# Fitting a minibinder to a MarR family protein

The surface this minibinder covers on its target, a MarR family protein, combines arginine-rich helices with loops that mix hydrophobic and acidic side chains. All structures and binding changes described here are computational predictions rather than observations.

The target sequence: MTEIATPSTATADGRGPDVAGLLERLRLAEAKLARRREQQTGMNETDRAAMRYLLEQVETAEITPSMIVRALHLSPASGTALIDRLVGRGLVVVEAHPHDRRKKIVRPFDRNIDPDRLDPLTMQLRSLASGLPASDARIVAGFLEDVLAMVSETALPAS

The 63-residue starting binder: MSAEDEAVLREFARRNGWSPEQVERYRRLMAEVRRRNPSEISPSVLLYIAMMYGPEALLALLR

This is the structural model for those sequences.
């Protein structure tokens, strides 16, 4: 029987970690990181997401421009501009599809890249997450899934 | 740095219009990472990291 007993501001579970405050600080920290990376590199978050998508799929699929557009929720024009930008930087190449010469595939310039080694923060976060006991991971995952659902609902206006 | 490393660095510098100062900074970081990890990381991986996440991200590989 858990006594959540102490009634005022100092109750054990209710006064524990300020999860909502930490979530807000995380969102702000990630926004700041994204701005700094864009200032340092000239690549926005969509550009990085496209590179990660391509690197994750390079061993298992031939990726077309339409697949990138769909995965990143872009307009076709935005997808073309993004791919042109990545080609111009030397990060990807565009080739004719091996089975339909009217189609194109997009590949990373270097196919021997392990995408998990590209973002050191991602590597550190994966390591941190893997250290959670399974019961703790379930609790954290449940909370994060709820947050993701709420964010998805808020991003769409009421019809 | 190997001839391959230099060729890859030069091509990326050309495509991205890097200044001589930027090129020299990337060269020094690539050389230091390769000294610590001599044959495990290709030059294009190093440049991908720097271009995608900033040159400071290469410092994480030194640990």
């Amino acid at each position: 029987m858990t006594e959540i007993a102490t009634p005022s501001t100092a109750t054990a579970d209710g006064r524990g970690p300020d999860v909502a405050g930490l979530l807000e600080r995380l969102r702000l920290a990630e926004a700041k990181l994204a701005r700094r990376r864009e200032q340092q590199t000239g690549m926005n978050e969509t550009d990085r997401a496209a590179m990660r998508y391509l690197l994750e799929q390079v061993e298992t699929a031939e990726i077309t421009p339409s697949m990138i557009v769909r995965a990143l929720h872009l307009s076709p024009a935005s997808g073309t501009a993004l791919i042109d930008r990545l080609v111009g930087r030397g990060l990807v190449v565009v080739e004719a599809h091996p089975h339909d010469r009217r189609k194109k595939i997009v590949r990373p310039f270097d196919r021997n890249i392990d995408p998990d080694r590209l973002d050191p923060l991602t590597m550190q976060l994966r390591s941190l997450a893997s250290g959670l006991p399974a019961s703790d991971a379930r609790i954290v995952a449940g909370f994060l899934e709820d947050v993701l659902a709420m964010v998805s609902e808020t991003a769409l206006p009421a019809s | 740095m190997s001839a391959e490393d230099e060729a890859v660095l030069r091509e990326f510098a050309r495509r991205n219009g890097w200044s001589p100062e930027q090129v020299e900074r990337y060269r020094r970081l690539m050389a230091e990472v390769r000294r610590r990890n001599p044959s495990e990381i290709s030059p294009s991986v190093l440049l991908y990291i720097a271009m995608m996440y900033g040159p400071e991200a290469l410092l994480a590989l030194l640990r």

The binder's third helix lies across the middle of the site, flanked by its first and fourth helices. Each round makes changes to the parent sequence, the best design so far.

## The central helix and its neighbors

What does S44N+M52F do to the third helix? The pair is predicted to be neutral, and the parent sequence stays. Binder Asn44 keeps serine's hydrogen bond to target Asp110 and adds contact with Phe109. Binder Phe52 trades methionine's contact with target Leu118 for Asp47 and Leu91. Nearby, binder Tyr48 loses hydrogen bonds to the target backbone, so gains and losses may cancel.

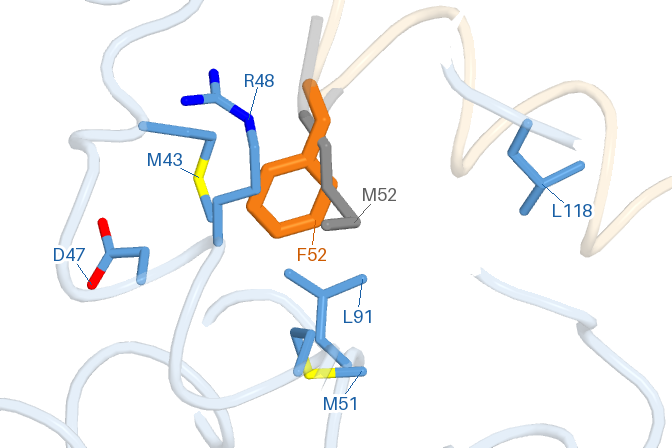
M52F, with the old side chain in gray, the new one in orange, and target Met43, Asp47, Arg48, Met51, Leu91 and Leu118 in blue. Dashes in these pictures mark polar contacts in a single prediction; some don't hold up in repeat predictions, and the text doesn't count them.

How does R15T+N16K fare in the first helix? It is expected to reduce affinity sharply. In the parent sequence, Arg15 and Asn16 hydrogen-bond to the backbone of target Val87 and Arg89, respectively. The variant cannot be placed reliably. A lysine beside the target's positive Arg89 may be unfavorable, but either change could be responsible.

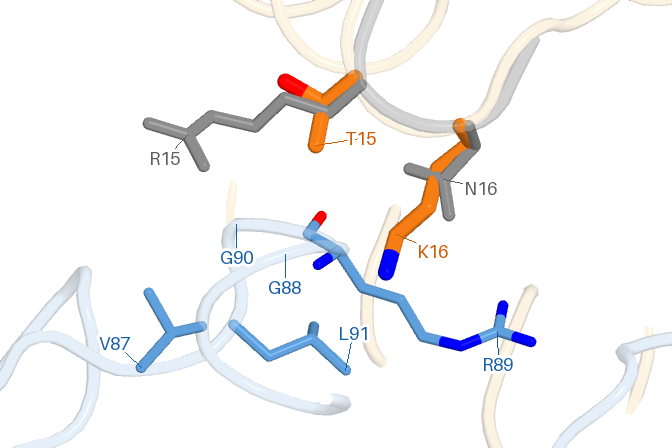
R15T+N16K laid onto the earlier design's pose, beside target Val87 through Leu91.

What about adding positive charge with V45K+I49R? Predicted binding is about the same, and neither change is kept. Binder Lys45 still touches target Ile113 and gains a hydrogen bond to the Asn112 backbone, while binder Arg49 preserves contact with target Leu118. Their long carbon stems probably stand in for the hydrophobic side chains they replace.

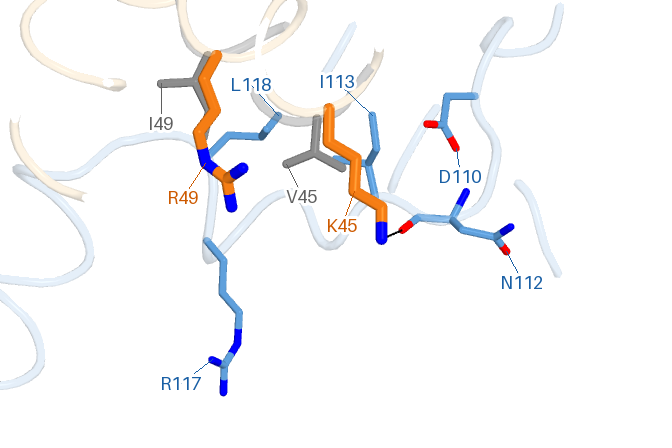
V45K+I49R near target Asn112, Ile113 and Leu118.

What follows from Y53D? This change is predicted to be strongly deleterious. Binder Tyr53 rests against target Arg37, Arg48, Leu118 and Asp119, and with aspartate no dependable binding mode emerges. Despite the nearby arginines, a short acid probably cannot replace the ring's broad surface, and Asp119 may repel it.

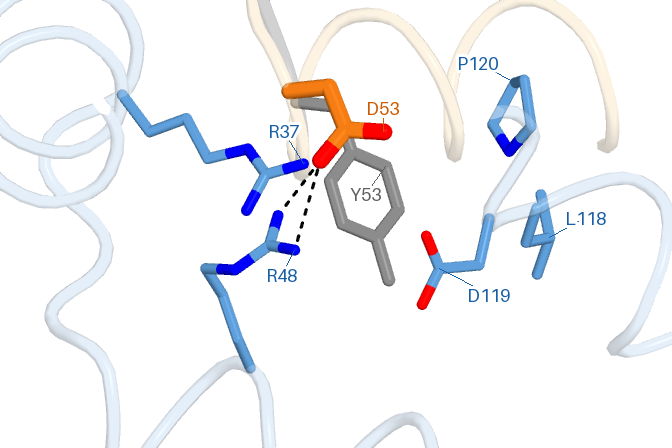
Y53D among target Arg37, Arg48, Leu118, Asp119 and Pro120.

## The target's arginine-lined edges

Does R15Q+Q22R alter binding? It is expected to hurt. Binder Arg15 normally lies against target Arg89 and Gly90, whereas Gln22, in the binder's second helix, has no consistent partner on the target. The variant's placement is uncertain, so contacts cannot tell us which change matters.

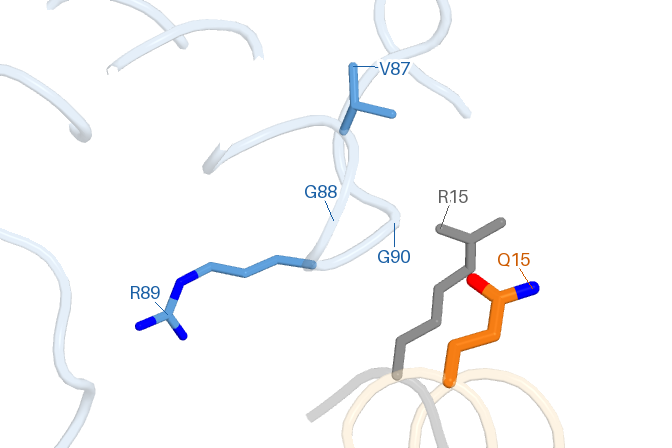
R15Q laid onto the earlier design's pose, beside target Val87 through Gly90.

How does the binder take N16Q+I41S? The variant is expected to be a weaker binder, with no clear docking position. Glutamine's extra carbon could misalign the hydrogen bond from binder Asn16 to the backbone of target Arg89. Binder Ile41, a loop residue without lasting target contact, might instead matter to the binder's own shape.

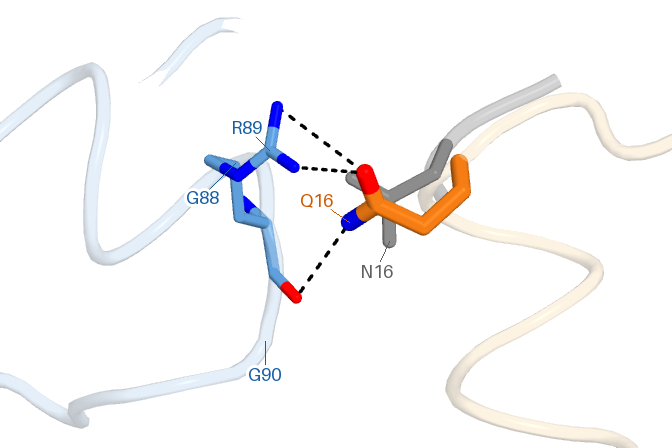
N16Q beside target Gly88, Arg89 and Gly90.

What happens with R15V+M51Y? The pair is predicted to weaken binding greatly, leaving the complex poorly defined. Valine cannot make binder Arg15's side-chain hydrogen bond, and tyrosine puts a rigid ring where binder Met51 meets target Arg89 and Leu91. Crowding is plausible, though this round does not separate the changes.

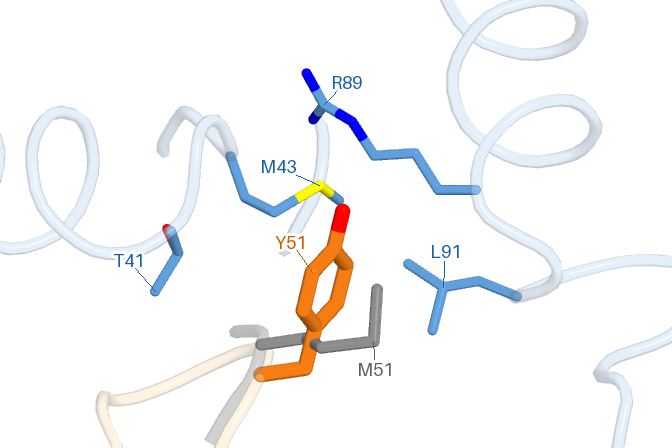
M51Y near target Thr41, Met43, Arg89 and Leu91.

And R15A+V45E? This combination is predicted to be neutral and is not carried forward. Binder Ala15 gives up arginine's target contacts, while binder Glu45 stays against target Ile113 and adds a salt bridge to Arg117. Either Arg15 is dispensable or the new bridge compensates for its loss.

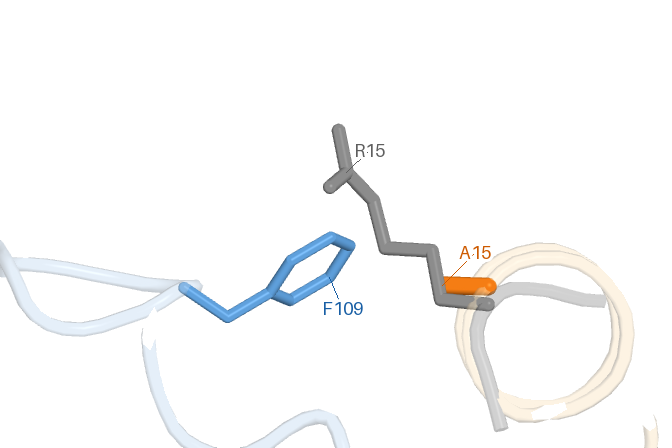
R15A with target Phe109, the old binder laid onto the new pose.

Does a longer acid, Y53E, behave differently from aspartate? It too is expected to reduce affinity severely, and again no trustworthy arrangement appears. Together, the two acids suggest that the patch between target Arg37, Arg48 and Leu118 favors the ring of binder Tyr53 over a negative charge.

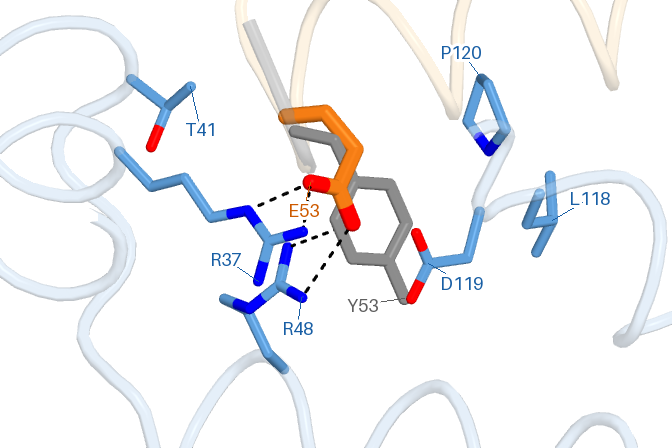
Y53E among target Arg37, Thr41, Arg48, Leu118 and Asp119.

## The patch around target Leu91

What does M51W do on its own? It is predicted to be highly deleterious. Flexible binder Met51 fits against target Arg89 and Leu91, but the tryptophan variant finds no convincing fit. The likely reason is that its large, rigid ring needs more room than this spot offers.

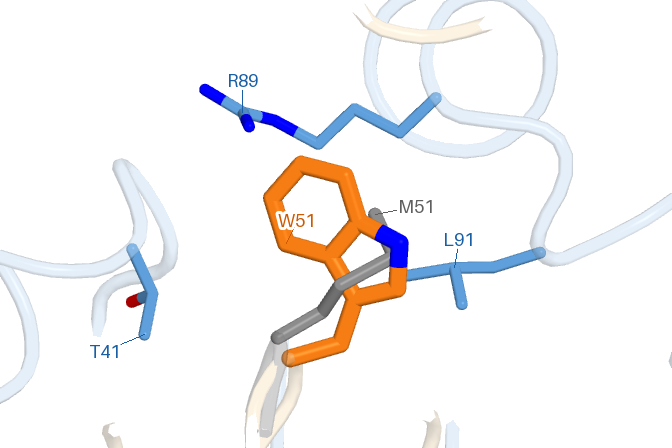
M51W beside target Thr41, Arg89 and Leu91.

How about Y48T, one helical turn away? It is expected to enhance affinity and becomes the new parent sequence. Binder Tyr48 touches target Met51, Leu91, Ile113 and Leu118, and hydrogen-bonds to the backbone of Leu91, Phe109 and Asp110. Threonine retains only the packing with Leu91 and Ile113, while binder Ser44 gains contact with target Phe109. These contacts do not explain the gain, though a smaller residue may let the helix settle more comfortably.

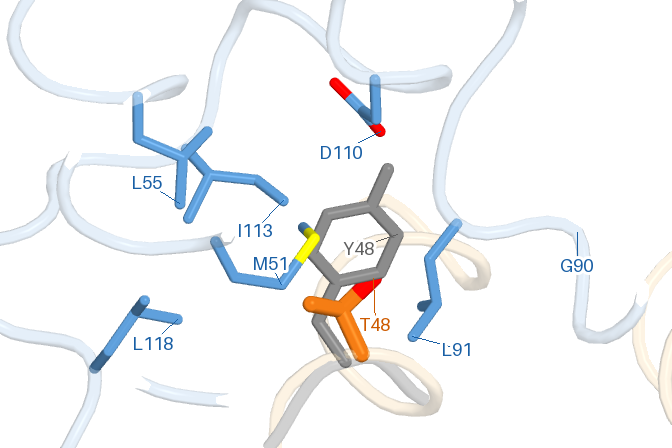
Y48T with target Met51, Leu91, Asp110, Ile113 and Leu118.

With threonine in place, what does M51V do? It is predicted to strengthen binding and is carried forward. Binder Val51 meets the same target residues as methionine, Arg89 and Leu91. Given the earlier tryptophan and tyrosine variants, a reasonable inference is that this position prefers a compact hydrophobic side chain.

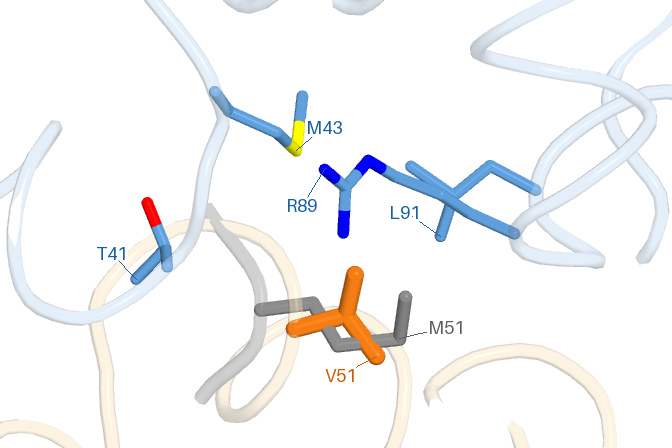
M51V near target Thr41, Met43, Arg89 and Leu91.

## The flanking helices and the target's loops

What comes of the conservative pair Y53F+E56D? Affinity is expected to stay about level, so the parent sequence is unchanged. Binder Phe53 keeps tyrosine's packing partners, suggesting that the ring matters more than the hydroxyl. In the binder's fourth helix, Glu56 only grazes target Gln40, whereas Asp56 forms a salt bridge with target Arg36.

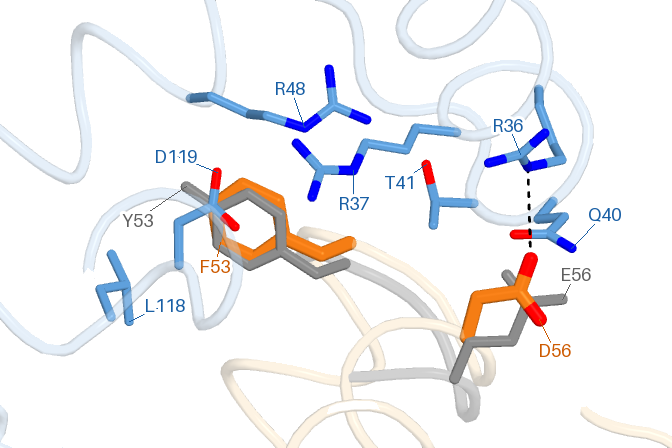
Y53F+E56D with target Arg36, Arg37, Gln40, Arg48, Leu118 and Asp119.

What if the pairing is E11Y+E56D? This is predicted to be beneficial, and both changes join the parent sequence. Binder Glu11 has no stable target contact, but Tyr11 lies against target Gly90 and Phe109 and hydrogen-bonds to the Gly90 backbone. Binder Asp56 again pairs with target Arg36 and now also hydrogen-bonds to Gln40. Both flanks gain contacts, so neither change can take sole credit.

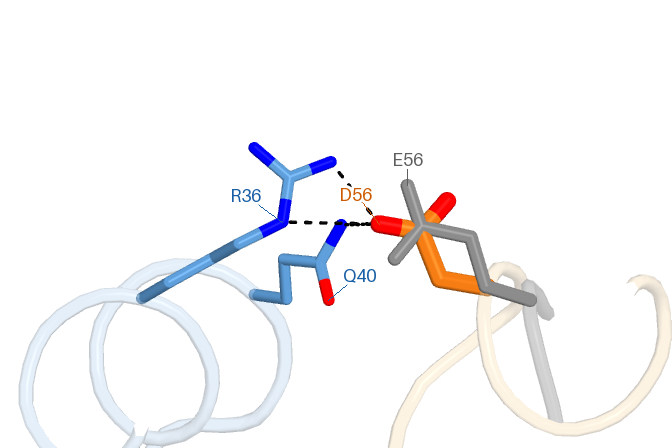
E56D beside target Arg36 and Gln40.

Back on the third helix, how does S44N+V45Q fare? It is expected to help, and both changes are kept. Binder Asn44 holds the hydrogen bond to target Asp110 and adds contact with Phe109. Where binder Val45 merely brushes the target loop, Gln45 rests on its Ile113 and Asp114 and hydrogen-bonds to the backbone of Asp114 and Arg117. Amides plausibly suit this loop's available polar groups, even though binder Tyr11 loses touch with target Phe109.

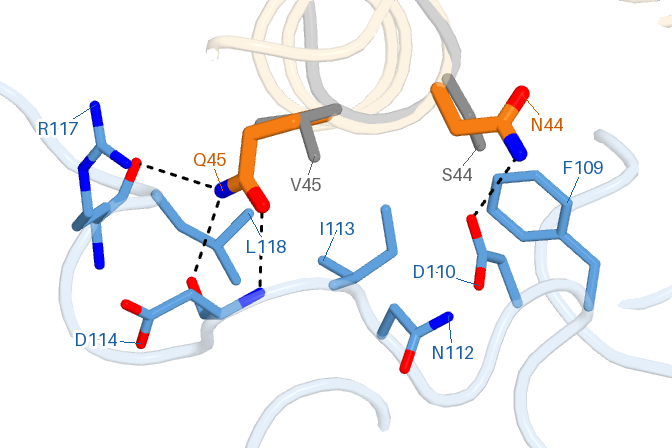
S44N+V45Q along target Phe109, Asp110, Ile113, Asp114 and Arg117.

What is the effect of F12Q in the first helix? It is predicted to weaken binding and is dropped. Binder Phe12 sits against target Gly90 and Phe109, while glutamine offers only a hydrogen bond to the Gly90 backbone. That bond apparently does not repay the lost aromatic packing.

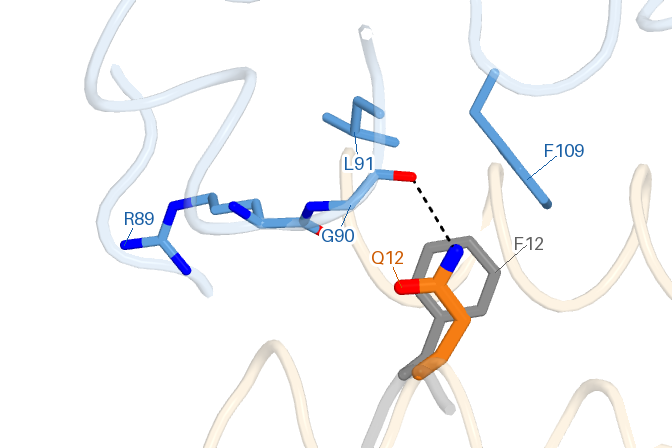
F12Q near target Arg89, Gly90, Leu91 and Phe109.

And Y11W next door? It is predicted to be neutral, so tyrosine stays. Either ring at binder position 11 contacts target Gly90, and the larger one finds no additional partner.

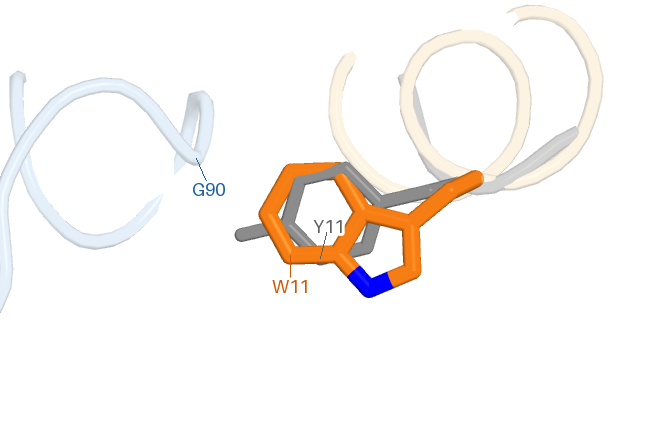
Y11W beside target Gly90.

## The whole interface

The best design carries E11Y+S44N+V45Q+Y48T+M51V+E56D. It is expected to be a much stronger binder than the starting design, and its interface is modelled with confidence.

Its sequence: MSAEDEAVLRYFARRNGWSPEQVERYRRLMAEVRRRNPSEISPNQLLTIAVMYGPDALLALLR

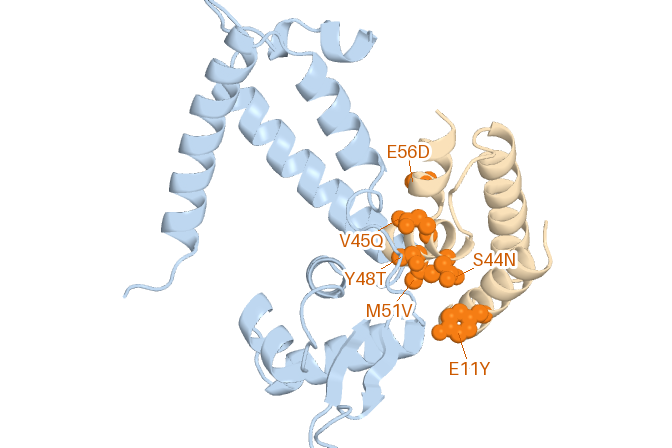
The final complex, with the target in pale blue, the binder in pale orange and side chains that differ from the start as orange spheres.

What does this target want from a binder? At the center, the predictions favor an aromatic ring at binder position 53, against target Arg37, Arg48 and Leu118, with compact residues such as threonine at binder position 48 and valine at 51. Binder Ile49 and Met52 complete the packing around target Leu118, although both appear to tolerate substitution.

Around that core, the predictions favor phenylalanine at binder position 12, against target Gly90 and Phe109, and keeping binder Asn16 to hydrogen-bond with target Arg89, though Asn16 is never changed alone. Two further features are supported as pairs. One is amides at binder positions 44 and 45, along the target loop from Phe109 to Arg117. The other is an aromatic residue at binder position 11 together with aspartate at 56, which reaches target Arg36 and Gln40.

The clearest things to avoid in the binder, by these predictions, are an acid at position 53, a bulky ring at 51, and trading the ring at 12 for a polar side chain such as glutamine.